Engineer: The target is a DUF1023 domain-containing protein from Micrococcaceae, with this sequence: MLPLPSSYARLHEHALFQFDALCTIRGRLRTAHRQALDGAAHALRPGSMEPAIPPRRLLYLDFSGCEPLAAIAVGDLDTATHVTWQLSGTGIRARNALWGSAREAGELYLEQRKVGIDAPAVVAWLGYRSPNLGTALLNASARRGVKVLSRDLEIFAALRGDQPHLALEAHSYAASMAAQALDARADFAHRVDALVTIGSAGFPSYLTKDIGRVGVPAEHLYTAIASQDSLARWGRLLSGRKHLAAQCFAVTAREDLGLAGVSGHNTSQFIAGDPHSLHGYRDPGTTSLRNIALITTGQIPLGP

The starting design is a 67-residue minibinder: MVDLKRIVDSDEPVEITEEDYEELLRYFNYQLVEEGGREVYQVNITEDIGALVYFKDGKWYAKAVPI

Predicted starting complex, target first:
């Protein structure tokens, strides 16, 4: 068992050594591990995404279980003044979404710089086997995810004793998982400076009945569900989960600012150069991404 | 860098360097196990691919094993 690293730079060096070594036996890996390896390779490759996005840093690529787990950072986690952990929900896993999730983290990073933060960092976190549509009604995936997220946040707290601004941004099923990780009565209770949920499929009633348990200042707890996001609404109804009392932020178009509205449940739908492109919650040029960048850096979202 | 392919592709123990042994233990999870009355390292490369790493007759060896 390896000791706690002294820095995120050392963690990345360690993960990259493992990645390089595992590449030499790619043909012997089980399918899920090979898929995650290929996704990590794609995310790390120079030129694989918008040039303004800084080089990606692999925090871990964990093949110790059947389901591969991974996290990729954009920005310098050792020196960043504002850090966001970007959490994904149903169907988004290290085996199928590492490049796409790293790209989304990069777009948030760029938006955080646009709203005035010189040294942000965003983590594309794929540290659990997210549910499929059927299992999204159950809490089992969230319980597994809370364990890994809590471990990763403990490492963050240990490596960043200077306590930079810390935010979670959670999509879909991950919103429930994030709130559970912040439950003050849990063994692994964590506190953050901001929590943003998008496309939430609801929360366990024990948290909604006692919002004070969620370890975030009430004025920095935000939520949005696009009007066209039927999947989030049906997931909440079918699971029996409830709304969390949170401040709403806008995800509709702001034509006065040249910002597009969100088209549905997905986080990424934008196709550059397509004048009729749809937009997801995390796409560049959206009201949603602008407001997420503001909230995750401790600023007030745009007014209606 | 330790050559995982040479270890994993062999049906027999392969001789490795002391540096290879140190890299295996540094970069992968391991546990001490007992094999034939001797302590050996079981290195867990993935959930189903491992290597037994041990010192014998003045040399280090690694033998791939399913786990």
């Amino acid at each position: 068992m390896l000791p706690l690293p002294s820095s995120y730079a050392r963690l990345h060096e360690h993960a990259l050594f493992q990645f390089d070594a595992l590449c030499t036996i790619r043909g012997r890996l089980r399918t899920a591990h090979r898929q995650a390896l290929d996704g990590a390779a794609h995310a790390l490759r120079p030129g694989s995404m918008e040039p303004a996005i800084p080089p990606r840093r692999l925090l871990y690529l964990d093949f110790s279980g059947c389901e591969p787990l991974a996290a990729i950072a954009v920005g310098d986690l050792d020196t960043a003044t504002h850090v966001t952990w970007q959490l994904s929900g149903t169907g988004i896993r290290a085996r199928n979404a590492l490049w796409g999730s790293a790209r989304e983290a990069g777009e948030l990073y760029l938006e955080q710089r646009k709203v005035g933060i010189d040294a942000p960092a965003v983590v594309a976190w794929l540290g659990y086997r997210s549910p499929n549509l059927g299992t999204a009604l159950l809490n089992a995936s969230a319980r597994r995810g809370v364990k890994v997220l809590s471990r990763d946040l403990e490492i963050f707290a240990a490596l960043r004793g200077d306590q930079p601004h810390l935010a979670l941004e959670a999509h879909s099923y991950a919103a429930s998982m994030a709130a559970q990780a912040l439950d003050a009565r849990a063994d692994f209770a964590h506190r953050v400076d901001a929590l943003v949920t998008i496309g939430s499929a609801g929360f366990p009633s024990y948290l909604t009945k006692d919002i004070g348990r969620v370890g975030v200042p009430a004025e920095h707890l935000y939520t949005a569900i696009a009007s066209q996001d039927s999947l989030a609404r049906w997931g909440r109804l079918l699971s029996g989960r409830k709304h969390l009392a949170a401040q709403c932020f806008a995800v509709t178009a702001r034509e006065d600012l040249g910002l597009a509205g969100v088209s549905g449940h997905n986080t990424s739908q934008f196709i550059a150069g397509d004048p009729h492109s749809l937009h997801g919650y995390r796409d560049p040029g959206t009201t949603s991404l602008r407001n997420i960048a503001l909230i995750t850096t401790g600023q007030i979202p745009l007014g209606p | 860098m330790v050559d995982l392919k040479r270890i994993v592709d062999s049906d027999e123990p392969v001789e490795i360097t002391e540096e290879d042994y140190e890299e295996l233990l540094r970069y992968f999870n391991y546990q001490l196990v007992e094999e034939g009355g001797r302590e050996v390292y079981q290195v867990n490369i993935t959930e189903d691919i491992g290597a037994l790493v041990y010192f014998k007759d003045g040399k280090w060896y690694a033998k791939a094993v399913p786990i």

How does it sit?

Analyst: All structures and binding effects here are computed, not measured, and may be mistaken. The binder's Met1, first helix and second helix lie along a target helix running from His14 to Arg28. Binder Thr46 and Glu47 reach neighbouring target loops, at Arg30 and Phe63 to Cys66.

Engineer: What does the replacement L25N do?

Analyst: Binder Leu25, in the second helix, has no lasting contact with the target. The mutant ranks far worse, and no reliable binding mode emerges. Leucine may support the binder's own fold, which polar asparagine, a poor helix former, could unsettle.

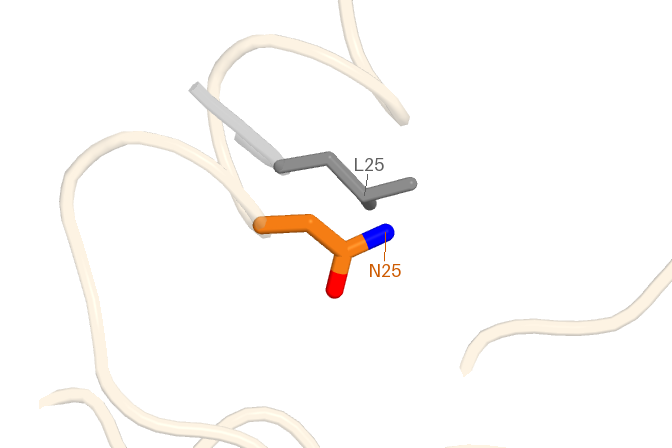
The L25N site has no target residue near enough to draw; close-ups show old side chains in gray, new ones in orange and target residues in blue. Each close-up shows one of several predicted models, with close polar atoms joined by dashes; the discussion ignores those that don't recur across predictions.

Engineer: And D9F with D48G?

Analyst: Binder Asp9, in the first helix, forms a salt bridge with target Arg28, and loop residue Asp48 grazes target Arg30. Predicted binding is sharply reduced, and the binder's placement becomes uncertain. Removing acids beside arginines is a plausible cause, though glycine may also loosen the loop.

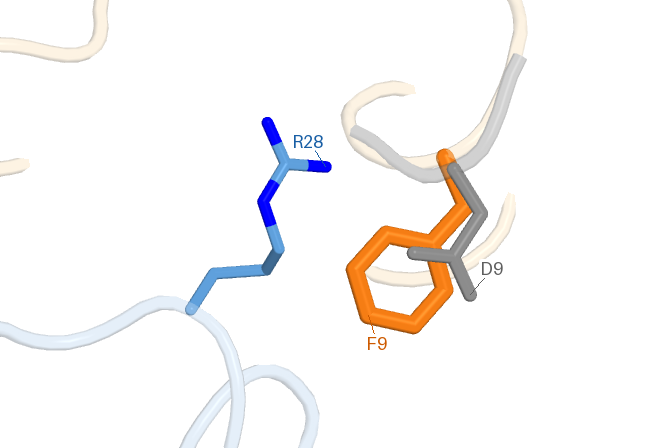
D9F is shown with target Arg28.

Engineer: What about E47D?

Analyst: Binder Glu47 pairs with target Arg30, makes a backbone-to-backbone hydrogen bond with Phe63, and rests against Ser64, Gly65 and Cys66. The replacement is predicted to boost binding and gives the new running best. Aspartate retains those contacts, touches target His33 and hydrogen-bonds to the Cys66 backbone. The shorter acid apparently fits this loop more snugly.

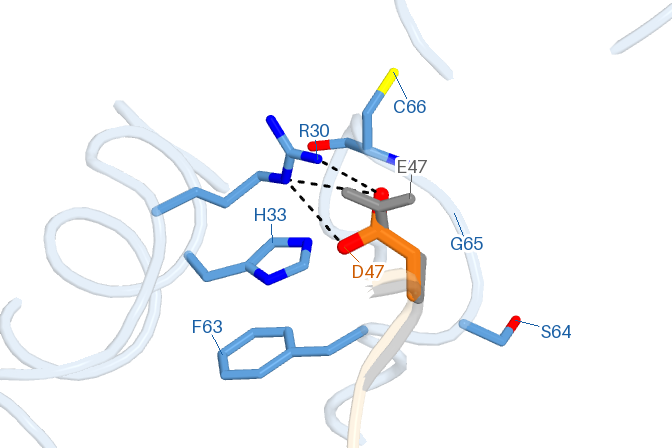
E47D is shown with target Arg30, His33 and Phe63 to Cys66.

Engineer: How do L4I, Y27R and D47S fare together?

Analyst: Binder Leu4, in the first helix, lies against target Ala21 and Ile25. Binder Tyr27, in the second, covers target His14 and Phe17 and has a backbone hydrogen bond with Gln18. Asp47 holds the loop contacts just described. The mutant comes out far behind in the prediction, with no dependable pose. It alters a hydrophobic shape, an aromatic ring and a charge at once, so blame cannot be assigned.

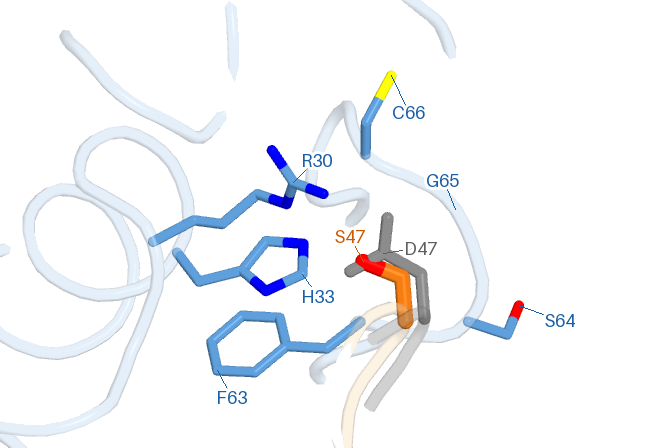
D47S, overlaid on the earlier pose, appears with target Arg30, His33 and Phe63 to Cys66.

Engineer: And D20E with F28W?

Analyst: Binder Asp20, in the second helix, makes no steady contact, while Phe28, in the following loop, only brushes target Gln18 and Ala21. Predicted binding is improved, and both replacements join the running best. Trp28 settles against target Phe17, Gln18 and Ala21, and binder Tyr27 now leans on Gln18, though Asp47 leaves target Ser64. The larger ring plausibly fills spare room, but Glu20, still without a target partner, could also contribute.

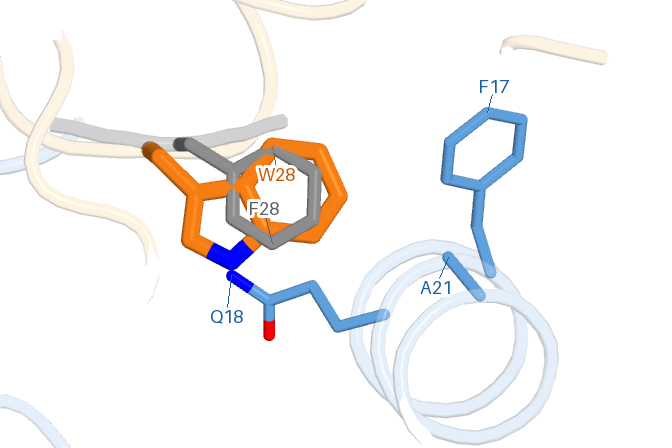
F28W is shown with target Phe17, Gln18 and Ala21.

Engineer: What happens with E23K, R26L and D47N?

Analyst: In the binder's second helix, Glu23 touches target Phe17 and Arg26 skims target Leu2 and His14. Binder Asp47 pairs with target Arg30. The combination is predicted to be strongly deleterious. Lys23 still meets Phe17 and Leu26 reaches target Pro3, but Asn47 loses the salt bridge, His33 and the hydrogen bond to Cys66. Binder Met1 also leaves target Ala21. Asparagine is about aspartate's size, so the missing charge is a likely contributor.

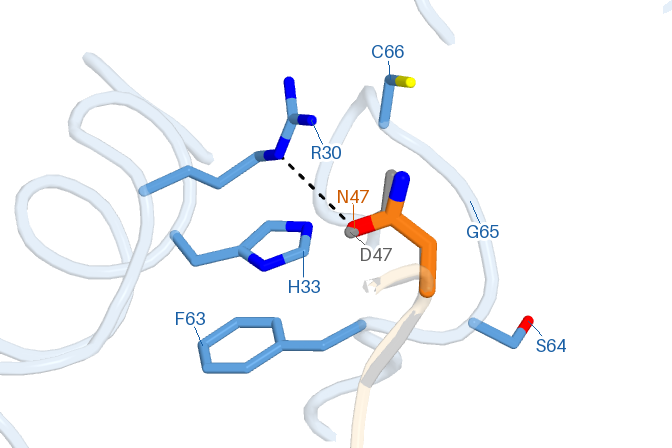
D47N is shown with target Arg30, His33 and Phe63 to Cys66.

Engineer: What about V8D, R26F and W28T?

Analyst: Binder Val8, in the first helix, contacts target Ile25 and Arg28, with a backbone hydrogen bond to the latter. Binder Arg26 is peripheral, and Trp28 covers target Phe17, Gln18 and Ala21. This mutant ranks much worse and cannot be placed with confidence. A charge beside Ile25 and the loss of the large ring could each hurt.

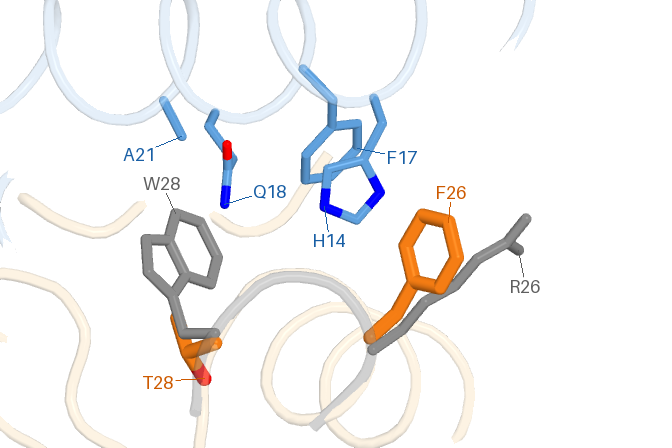
R26F and W28T, overlaid on the earlier pose, appear with target His14, Phe17, Gln18 and Ala21.

Engineer: And V8F?

Analyst: It replaces the same valine beside target Ile25 and Arg28. Predicted binding is essentially unchanged, so the running best stays. Phenylalanine keeps valine's contacts, and binder Ile49 picks up target Leu29. The site seems to accept a larger hydrophobic group without rewarding it.

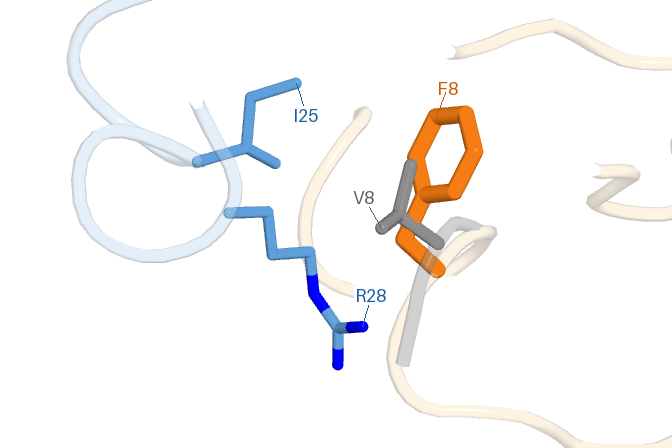
V8F is shown with target Ile25 and Arg28.

Engineer: What do L4N and Y27A do?

Analyst: Binder Leu4 meets target Ala21 and Ile25, and Tyr27 spans target His14, Phe17 and Gln18. The pair is predicted to diminish binding greatly, leaving no trustworthy pose. Both replacements remove nonpolar surface that faced the target helix, which probably explains it.

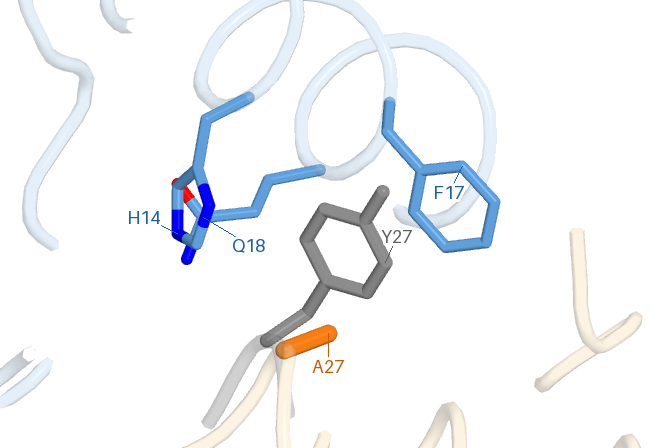
Y27A, overlaid on the earlier pose, appears with target His14, Phe17 and Gln18.

Engineer: And L4W with D9Q?

Analyst: These replace the binder leucine against target Ala21 and Ile25 and the acid paired with target Arg28. In the prediction, the mutant falls far behind. The binder adopts a different pose, where neither new residue keeps a hold on the target. Tryptophan may be too bulky for the original site, and glutamine cannot form the salt bridge.

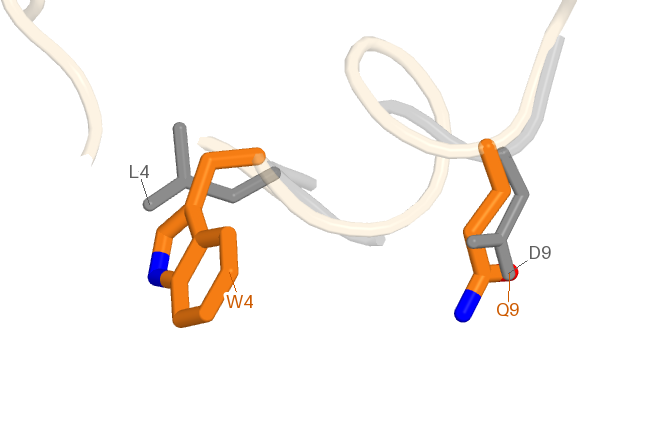
L4W and D9Q are shown with the old binder overlaid on the new pose and no target residue near enough to draw.

Engineer: How about V8F, Q31E and P66E?

Analyst: Binder Val8 touches target Ile25 and Arg28. Binder Gln31 and Pro66, in the first and fourth strands, have no persistent target contact. The mutant comes out ahead in the prediction, and all three replacements enter the running best. Phe8 behaves as before, binder Ile49 again gains target Leu29, and neither glutamate engages the target. Since V8F alone is neutral, the glutamates seem to matter, separately or in combination, but the contacts do not show how.

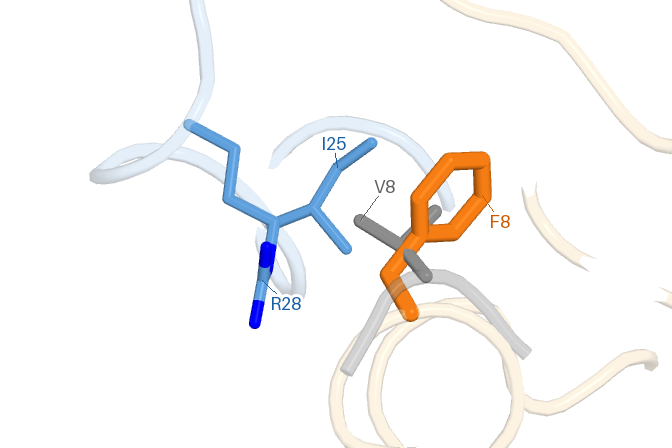
V8F appears with target Ile25 and Arg28.

Engineer: What about V2R with I49Y?

Analyst: Binder Val2, in the opening loop, touches target Phe17, and Ile49, in the third strand, lies against target Arg28 and Leu29. Predicted binding is greatly reduced. Arg2 keeps Phe17 and gains a salt bridge with target Asp20, while new backbone hydrogen bonds form with target Thr24. However, binder Met1 loses target Phe17, Asp20 and Ala21, and Tyr49 loses Leu29. The added polar contacts apparently cannot repay the lost packing.

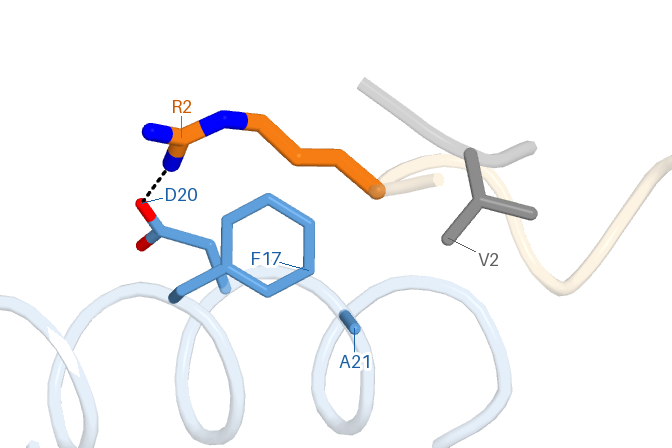
V2R is shown with target Phe17, Asp20 and Ala21.

Engineer: And L4Y, R26A and I45V?

Analyst: Binder Leu4 rests on target Ala21 and Ile25. Binder Arg26 only skims target Leu2 and His14, as loop residue Ile45 does target Leu22. The mutant ranks far worse. Ala26 and Val45 remain marginal, but Tyr4 loses Ile25, binder Met1 loses target Asp20 and Ala21, and Val2 leaves Phe17. The ring may displace the binder's N-terminus, and contacts gained by binder Trp28 and Ile49 seem not to compensate.

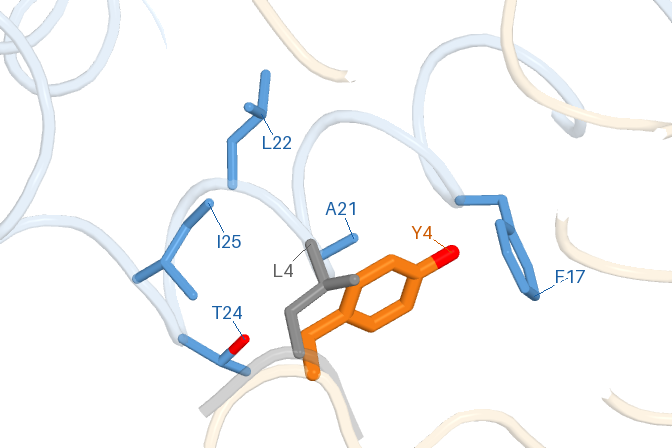
L4Y is shown with target Phe17, Ala21, Leu22, Thr24 and Ile25.

Engineer: What do V2Q and L4S do?

Analyst: Binder Val2 contacts target Phe17, and Leu4 contacts target Ala21 and Ile25. The replacements are predicted to be highly deleterious. Gln2 and Ser4 merely graze those residues. Binder Trp28 shifts from target Phe17 toward Leu22, Tyr27 stops leaning on Gln18, and Ile49 gains Ile25. Polar side chains probably cover this hydrophobic face poorly.

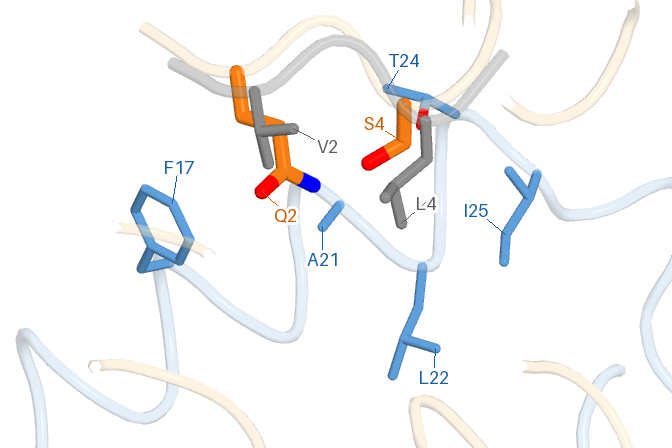
L4S and V2Q are shown with target Phe17, Ala21, Leu22, Thr24 and Ile25.

Engineer: And M1G, V2Y and L4R?

Analyst: Binder Met1 lies across target Phe17, Asp20 and Ala21, with Val2 also on Phe17 and Leu4 on Ala21 and Ile25. This is predicted to diminish binding severely, and no convincing pose remains. Deleting methionine's side chain and putting a charge against nonpolar residues could both contribute.

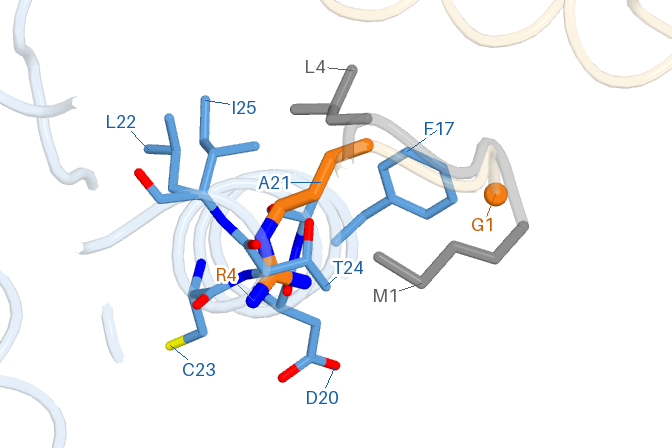
L4R and M1G, overlaid on the earlier pose, appear with target Phe17 and Asp20 to Ile25.

Engineer: What about E23K, Y27F and I45M?

Analyst: Binder Glu23 touches target Phe17, Tyr27 spans target His14, Phe17 and Gln18, and Ile45 brushes target Leu22. The mutant ranks worse. Lys23 retains Phe17, and Met45 grazes target Phe63. Phe27 keeps His14 and Phe17 and has backbone hydrogen bonds with His14 and Gln18, but no longer nestles against Gln18. Binder Met1 also loses target Ala21, and Asp47 its packing with Cys66. Keeping a ring may limit the damage, though no single cause stands out.

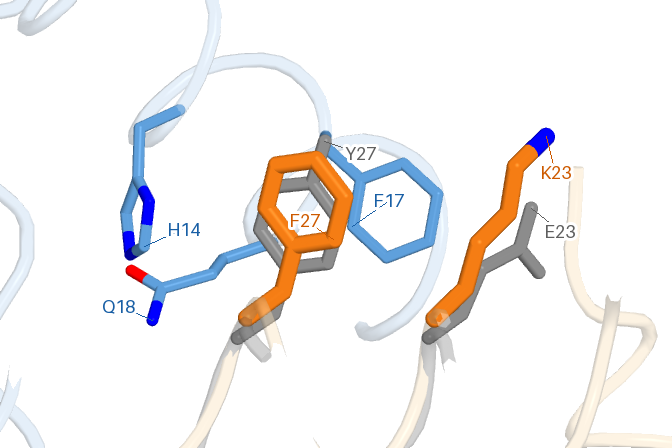
Y27F and E23K are shown with target His14, Phe17 and Gln18.

Engineer: Which design is best overall?

Analyst: The one carrying V8F, D20E, F28W, Q31E, E47D and P66E. It ranks far better than the start, with a confidently predicted interface: MVDLKRIFDSDEPVEITEEEYEELLRYWNYELVEEGGREVYQVNITDDIGALVYFKDGKWYAKAVEI

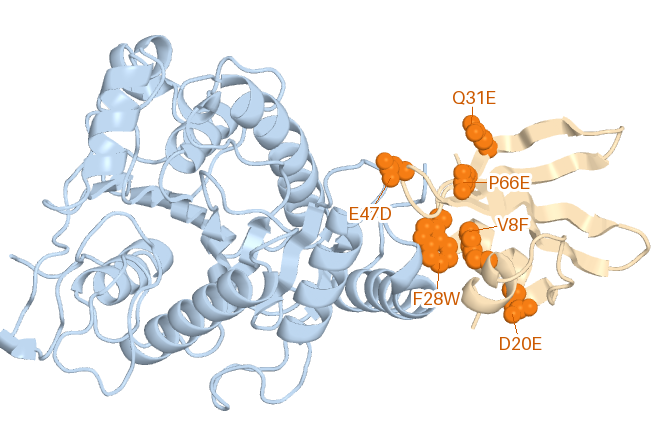
The whole final complex shows the target in pale blue, the binder in pale orange and the side chains that differ from the start as orange spheres.

Engineer: What does this target want from a binder?

Analyst: The predictions favor hydrophobic cover along the target helix: binder Met1 and Val2 at target Phe17, Leu4 at Ala21 and Ile25, and the rings of Tyr27 and Trp28 across His14 to Ala21. Binder position 8 takes valine or phenylalanine, and Ile49 meets target Arg28 and Leu29. They also favor acids facing the target's arginines: binder Asp9 for Arg28, and Asp47 and Asp48 for Arg30. At position 47, aspartate outranks glutamate and also bonds to the target's loop backbone.

They disfavor mutants that neutralize those acids, strip the rings or replace binder Leu4, although those changes always come with others. Even away from the interface, asparagine in place of binder Leu25 is predicted to be costly, and a new salt bridge is unlikely to help if it sacrifices existing packing.